A glycine in a short loop between two helices marks this site on the anti-sigma factor antagonist from Actinomycetes. Having no side chain, it leaves the backbone open to approach amid a patch of hydrophobic residues, with polar and charged groups around the rim.

Target sequence: MSPLQITVRNAASGPVLGIIGELDHTTAPQLRDLLATLTLQPGQRLVLDLGRMQFCDSSGITALIVARNHALAAQADITLAAVPAHTLRVLHIVGLDQVFRLNPDSQAATQP

Starting minibinder, 66 residues: DDDDELEEIFKLLVEIVQDMKENGVSKEEIKIIVRVALRRFVLTNGDDDSDEFVDKLWKIIDEFLQ

Co-folded model of the target and the binder:
């Protein structure tokens, strides 16, 4: 069983990546490599659904920032959906919640 | 206590900056992200000690990015 699974689906707004398991130094390259294969179109929204993410450290937070920069470089938007309480607390404490668009509901995050 | 919490926040932010640099985030973008992050901290604490803390942290990060 892999410590990280990333699911990909297409919503009307753009791609949705489901992050399942542990996002850390060892697994973060999987997300970065997947991002490099995505084609984002201007005006689309990249949604990272974090509702099943069980662990996230500093390397995981960096991977989320890299995903944000990838979307912005493609002139797309990014939203972090269903951020678990443990990660949301860390983002808030260091002030990095301010660089992300956050939505508590993964279904709502895909709506225009 | 409070000093331990601030030191842990400091360490975490520096770790994230190091990771950003290693993952090819430009120095200019790192500085922008850090500025946004520190804005929350200044607004939340809003006193002279907070300003001194932010300046010290920023100097360390700026030196690290050289």
């Amino acid at each position: 069983m892999s410590p990280l699974q990333i699911t990909v689906r297409n919503a009307a707004s753009g791609p949705v990546l489901g992050i399942i398991g542990e996002l850390d130094h060892t697994t973060a390259p999987q997300l970065r490599d997947l991002l490099a294969t995505l084609t984002l179109q201007p005006g689309q929204r990249l949604v990272l659904d974090l509702g099943r993410m069980q662990f996230c450290d500093s390397s995981g937070i960096t991977a989320l920032i890299v995903a944000r920069n990838h979307a912005l470089a493609a002139q797309a938007d990014i939203t972090l959906a269903a951020v678990p309480a443990h990660t949301l607390r860390v983002l808030h404490i260091v002030g990095l919640d301010q660089v992300f668009r956050l939505n508590p509901d993964s279904q709502a995050a895909t709506q225009p | 206590d409070d000093d331990d919490e601030l030191e842990e926040i400091f360490k975490l932010l520096v770790e994230i900056v190091q990771d950003m640099k290693e993952n090819g985030v430009s120095k200019e973008e790192i500085k922008i992200i850090v500025r946004v992050a520190l804005r929350r901290f200044v607004l939340t604490n809003g006193d002279d000690d907070s300003d001194e803390f932010v300046d010290k942290l920023w100097k360390i990060i700026d030196e690290f990015l050289q």

The structures and outcomes described here are all computed predictions, and none comes from a laboratory measurement.

Two of the binder's three helices face the target. On helix 1, Ile9, Leu12, Ile16 and Met20 cover target Ile61, Ile65, Ile93, Val94 and Leu96, while Glu15 and Asp19 hydrogen-bond to target Ser58. On helix 2, Ala37 rests on the target's loop glycine, Gly95, and Glu29 and Arg40 form salt bridges with target Arg68 and Asp97, respectively. Each candidate changes the best binder so far, called the template.

## Candidate 1: Thr44Glu

Thr44Glu performs about the same as the template in silico. Neither threonine nor glutamate makes a lasting target contact from this helix 2 position, and the change is not kept.

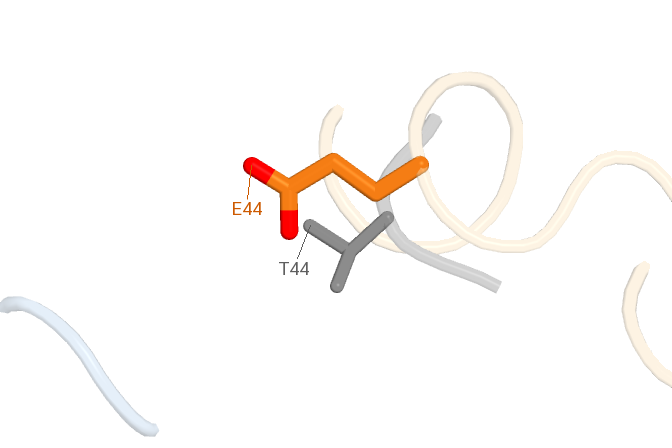
Thr44Glu, with the old side chain gray and the new one orange; target residues, blue in close-ups, are too distant to appear here. Here and below, any dashes link polar atoms that lie close in one sampled model; a bond that most other predictions lack is treated as absent in the text.

## Candidate 2: Glu22Lys + Glu63Arg

Glu22Lys + Glu63Arg roughly matches the template, which is retained. These charge reversals on helices 1 and 3 have no regular target partner. Elsewhere, binder Asn23 and Arg40 gain packing on target Arg32 and His92, while binder Asp19 loses its hydrogen bond to target Ser58.

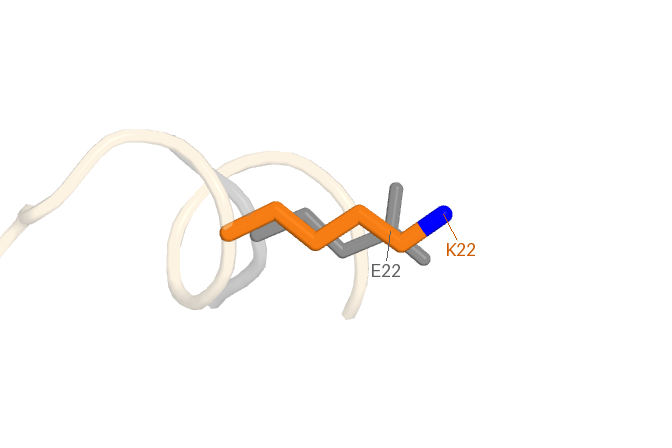
Glu22Lys, with no target residue near enough to draw.

## Candidate 3: Val36Thr + Ala37Gln

Val36Thr + Ala37Gln underperforms in silico and is dropped. Threonine still touches target Gln98 but loses valine's backbone hydrogen bond to it and the packing on target Val99. Glutamine trades alanine's packing on target Gly95 and Leu96 for contact with Val94 and hydrogen bonds to the Ile93 and Gly95 backbone. The new polar bonds apparently fail to repay the lost fit.

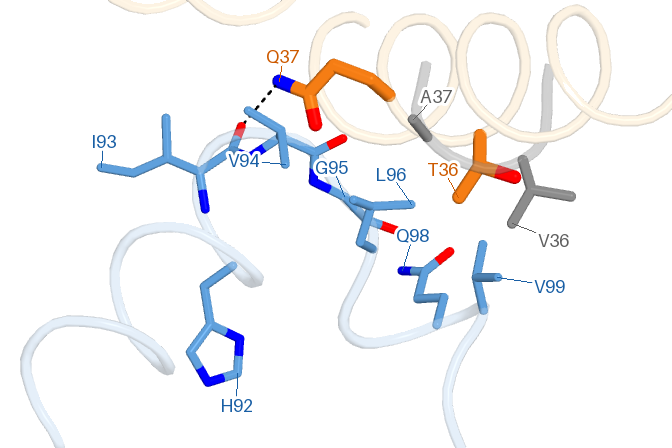
Val36Thr + Ala37Gln beside target Ile93, Val94, Gly95, Leu96, Gln98 and Val99.

## Candidate 4: Ile16His + Val36Tyr + Arg39His

Ile16His + Val36Tyr + Arg39His underperforms by a wide margin. In the template, Ile16 nestles against target Ser58, Ile61 and Leu96, Val36 meets target Gln98 and Val99, and Arg39 grazes that glutamine. The candidate cannot be placed reliably, so its contacts are unknown. A polar ring at 16 or a bulky one at 36 could disturb the packing.

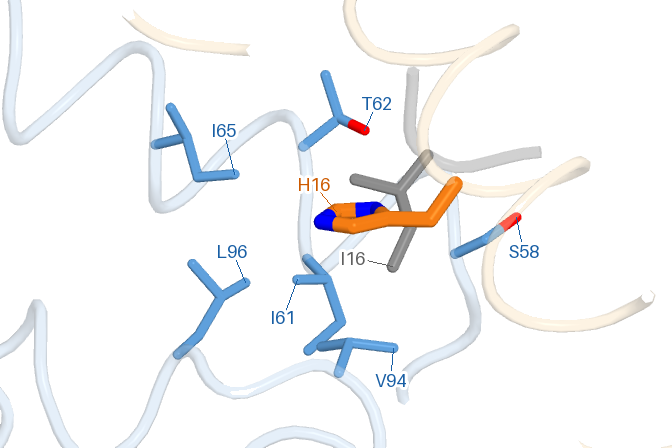
Ile16His among target Ser58, Ile61, Ile65 and Leu96.

## Candidate 5: Ile16Val + Glu29Leu

With Ile16Val + Glu29Leu, the binder underperforms the template. Its position on the target becomes uncertain. Valine shortens the side chain facing target Ile61 and Leu96, and leucine cannot reproduce the salt bridge to target Arg68, so either change could be responsible.

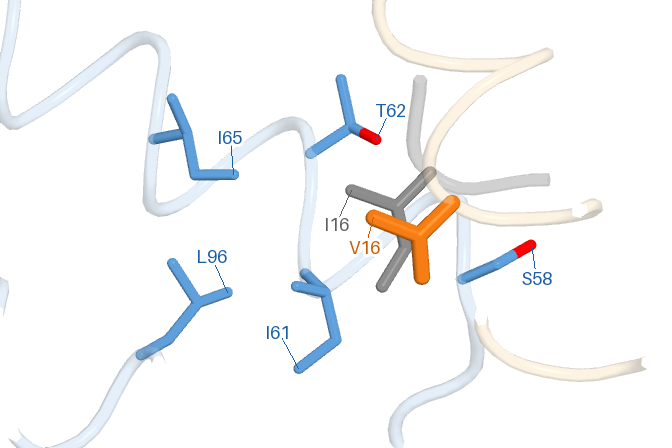
Ile16Val facing target Ser58, Ile61 and Leu96.

## Candidate 6: Leu12Tyr + Val36Ile + Phe64Ile

Leu12Tyr + Val36Ile + Phe64Ile outperforms the template in silico and replaces it. Tyrosine keeps leucine's contact with target Val94 and extends to Val90. Binder Ile36 preserves valine's contacts, position 64 stays off the interface, and binder Glu8 gains a salt bridge to target Arg89. Broader hydrophobic coverage by the ring is a plausible explanation, although no change is tested alone.

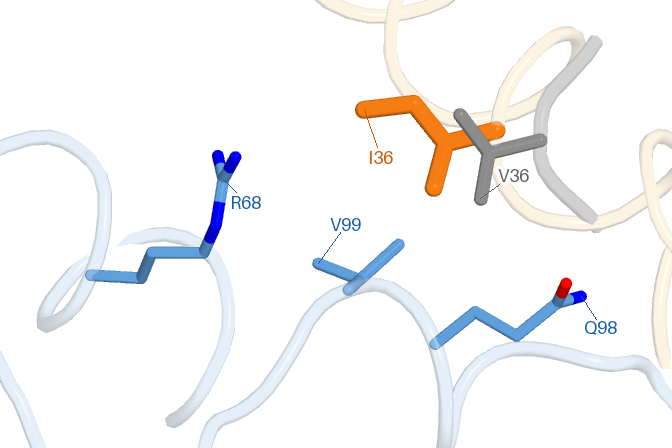
Val36Ile with target Arg68, Gln98 and Val99.

## Candidate 7: Arg40Pro

Arg40Pro underperforms the new template. Proline still touches target Gln98 but forfeits arginine's salt bridge to target Asp97 and hydrogen bond to the His92 backbone. Binder Ile36 and Ala37 also lose backbone hydrogen bonds to target Gln98, perhaps because proline distorts helix 2.

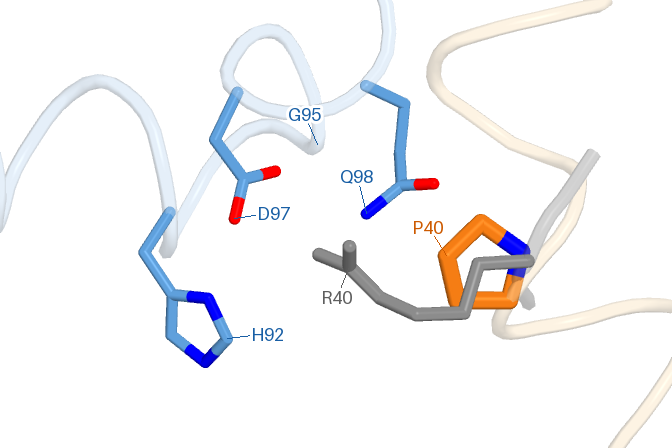
Arg40Pro near target His92, Gly95, Asp97 and Gln98.

## Candidate 8: Ile16His + Ile36Asn

Ile16His + Ile36Asn greatly underperforms in silico. Polar side chains replace one isoleucine lying against target Ile61 and Leu96 and another against target Gln98 and Val99, and no dependable arrangement of the complex emerges. Both candidates with histidine at 16 fare very poorly, but both also alter position 36, so the causes remain entangled.

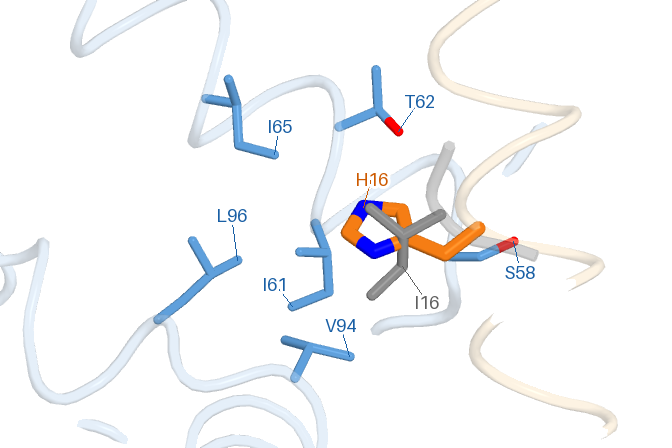
Ile16His surrounded by target Ser58, Ile61, Val94 and Leu96.

## Candidate 9: Leu13Ile + Ala37Trp

The pair Leu13Ile + Ala37Trp underperforms severely. Isoleucine firms up a faint contact with target Val94. Tryptophan, however, retains only target Gly95, losing alanine's packing on Leu96 and backbone hydrogen bond to Gln98. Binder Ile16 also parts from target Leu96, suggesting that the large ring props the surfaces apart.

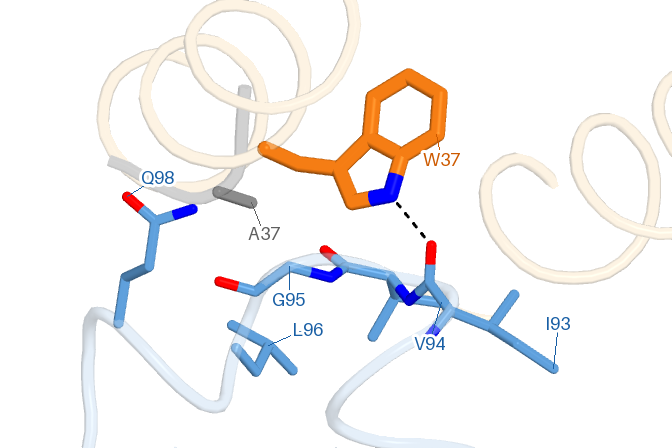
Ala37Trp against target Val94, Gly95, Leu96 and Gln98.

## Candidate 10: Ile16Leu

Ile16Leu outperforms the template in silico and is carried forward. Leucine keeps target Ser58 and Ile61 but releases Leu96, which binder Ile33 picks up. Binder Tyr12 reaches target Ser58, binder Ile36 shifts from target Gln98 to Gly95, and the salt bridge to target Arg89 disappears. Leucine is as large as isoleucine but branches farther from the backbone, so the benefit probably comes from shape, or from its greater preference for helices.

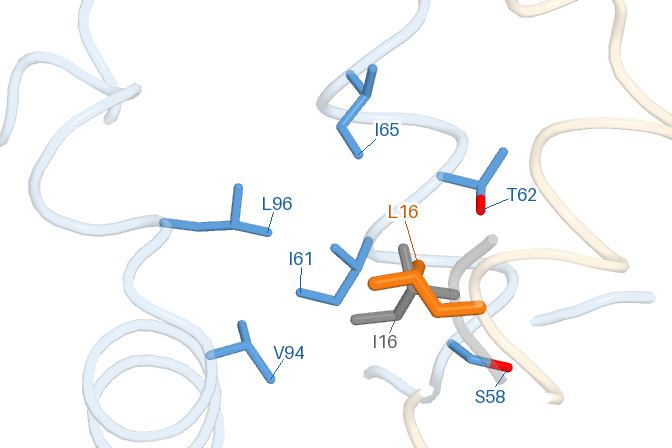
Ile16Leu among target Ser58, Ile61, Thr62 and Leu96.

## Candidate 11: Arg40Lys

Arg40Lys underperforms by a large margin. Like arginine, lysine pairs with target Asp97, lies against Gly95 and hydrogen-bonds to the His92 backbone, while helix 1 gains some contacts and loses others. These contacts do not explain so large a drop. Arginine's flat guanidinium group may offer better bonding geometry than lysine's amine.

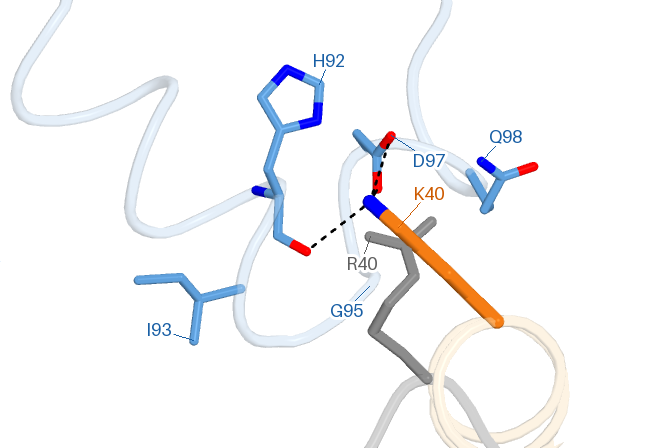
Arg40Lys beside target His92, Gly95 and Asp97.

## Candidate 12: Ile9Leu + Ile33Leu

Ile9Leu + Ile33Leu outperforms in silico, and both changes enter the template. Binder position 9 now only brushes target Ile93, while position 33 keeps target Ile65 and exchanges Leu96 for Val99. An improved fit on helix 2 is possible, but the two contributions cannot be separated.

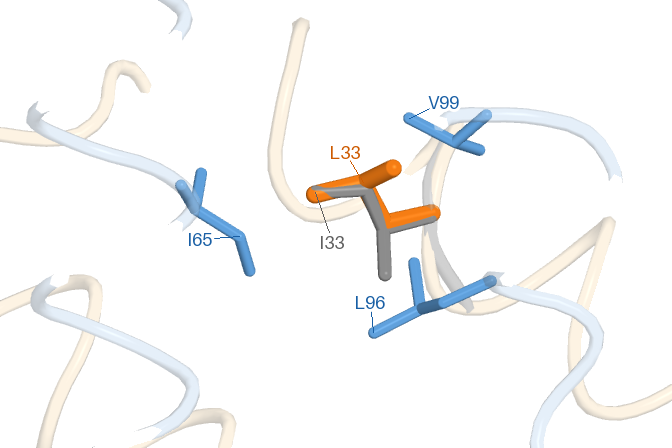
Ile33Leu with target Ile65, Leu96 and Val99.

## Candidate 13: Leu16Glu + Leu33Phe + Ala37Gln

Leu16Glu + Leu33Phe + Ala37Gln heavily underperforms the template. The original residues pack against target Ser58, Ile61, Ile65, Val94 and Val99, whereas the candidate has no trustworthy placement. A charge beside target Ile61 and extra bulk at binder positions 33 and 37 could each spoil the fit.

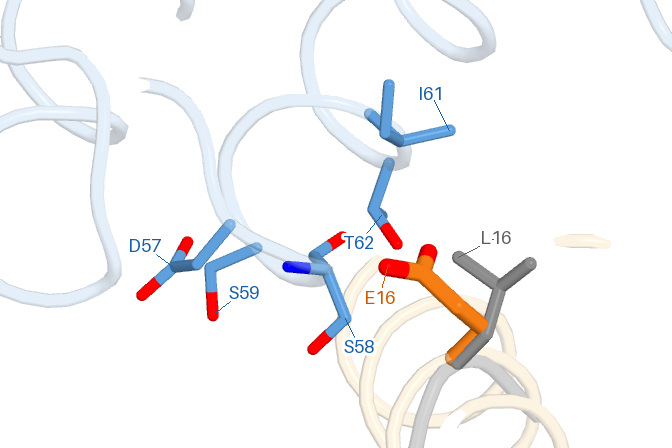
Leu16Glu, overlaid on the template's pose, near target Asp57, Ser58, Ser59, Ile61 and Thr62.

## Candidate 14: Asp19Ser

Asp19Ser comes out about level with the template and is not adopted. Aspartate hydrogen-bonds to target Ser58 and Ser59, whereas serine bonds to target Thr62 and keeps packing against it. This hydroxyl-rich edge seems to accept either arrangement.

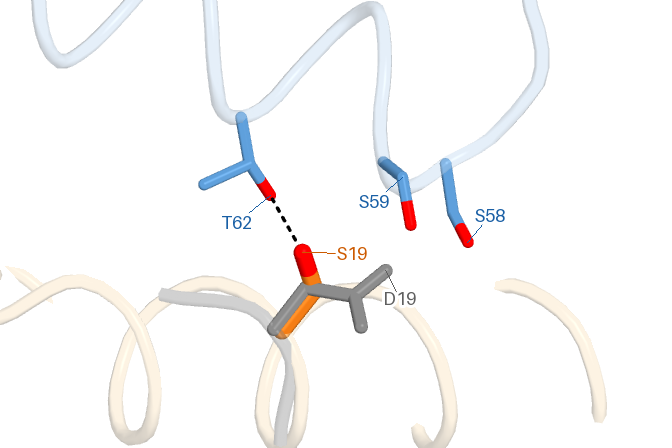
Asp19Ser beside target Ser58, Ser59 and Thr62.

## Candidate 15: Glu15Pro + Leu43Arg

In silico, Glu15Pro + Leu43Arg underperforms. Proline keeps only a trace of glutamate's contact with target Ser58, and binder position 43 has no consistent partner before or after. Binder Tyr12 slips from target Ser58 and Val94 toward Ile93, as might happen if proline bends helix 1. The salt bridge to target Arg89 returns without rescuing the candidate.

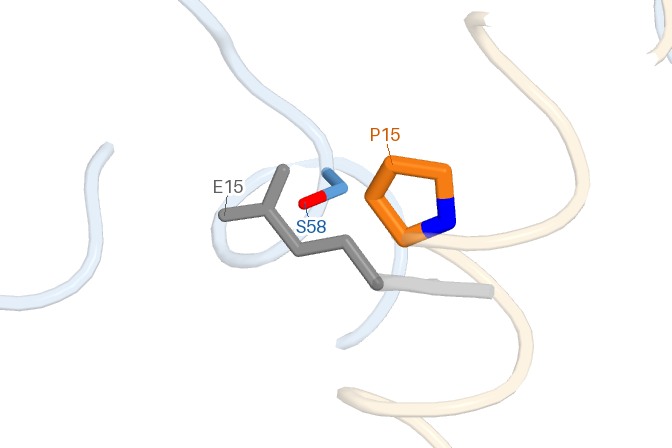
Glu15Pro next to target Ser58.

## Candidate 16: Glu29Gln + Arg40Lys + Leu43Arg

Glu29Gln + Arg40Lys + Leu43Arg underperforms the template. Glutamine holds the hydrogen bond to target Asn69 but loses the salt bridge to Arg68. Lysine preserves arginine's polar contacts while its packing moves from target Gly95 to His92, and binder Arg43 skims target Gln98. Lysine is a likely contributor, given its earlier result alone.

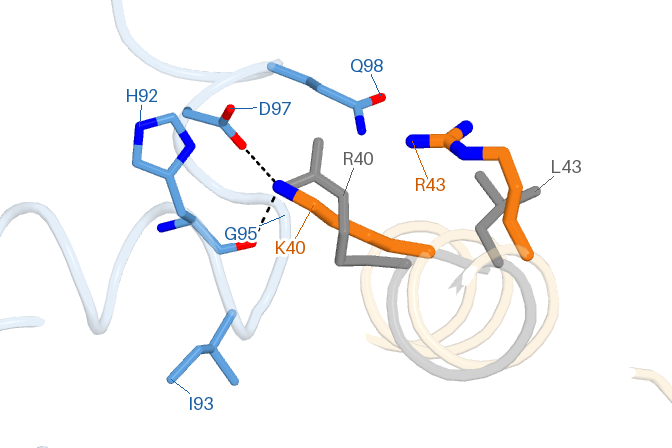
Arg40Lys + Leu43Arg near target His92, Gly95, Asp97 and Gln98.

## Candidate 17: Asp19Ser + Glu29Gln

Asp19Ser + Glu29Gln is roughly on par with the template, which stays. Serine again bonds to target Thr62 in place of Ser58 and Ser59, and glutamine keeps target Asn69 without the salt bridge to Arg68. That bridge therefore appears dispensable, which points to the other changes in the preceding candidate.

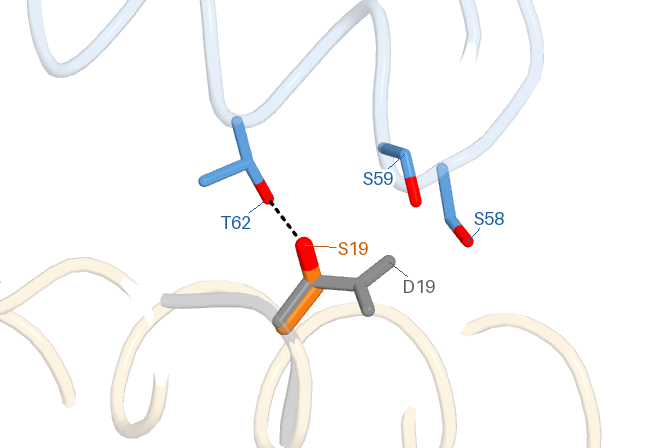
Asp19Ser with target Ser58, Ser59 and Thr62.

## What the target asks of a binder

The best design is candidate 12, carrying Ile9Leu + Leu12Tyr + Ile16Leu + Ile33Leu + Val36Ile + Phe64Ile. It far outperforms the starting binder in silico, and its interface is predicted with confidence.

Final sequence: DDDDELEELFKYLVELVQDMKENGVSKEEIKILVRIALRRFVLTNGDDDSDEFVDKLWKIIDEILQ

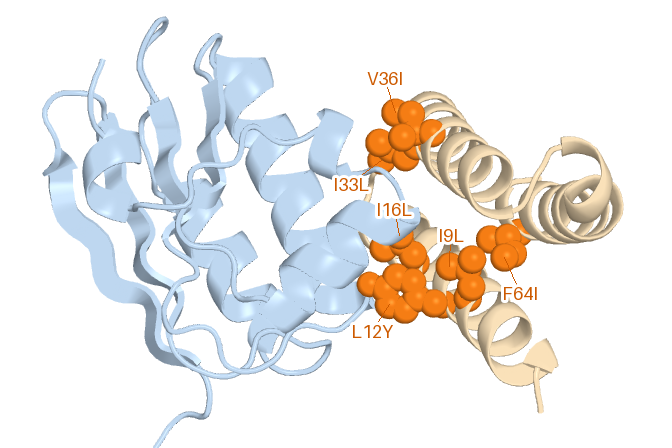
The final complex, with the target pale blue, the binder pale orange and side chains that differ from the start as orange spheres.

The predictions favor a hydrophobic center: binder Leu16 against target Ser58 and Ile61, Met20 against target Thr62 and Ile65, and Leu33 against target Ile65 and Val99. Binder Tyr12, Leu13, Ile36 and the small Ala37 cover target Val90, Val94 and Gly95. Among these choices, only leucine at 16 is shown to help as a single change.

At the rim, they favor arginine at binder position 40, facing target Asp97 and the His92 backbone, where even lysine is a poor substitute. Binder positions 19 and 29 are more tolerant, accepting neutral side chains that still form hydrogen bonds.

The features to avoid, inferred mostly from combined changes, are polar or charged residues at binder position 16, polar ones at 36, large ones at 37, and proline within either contacting helix.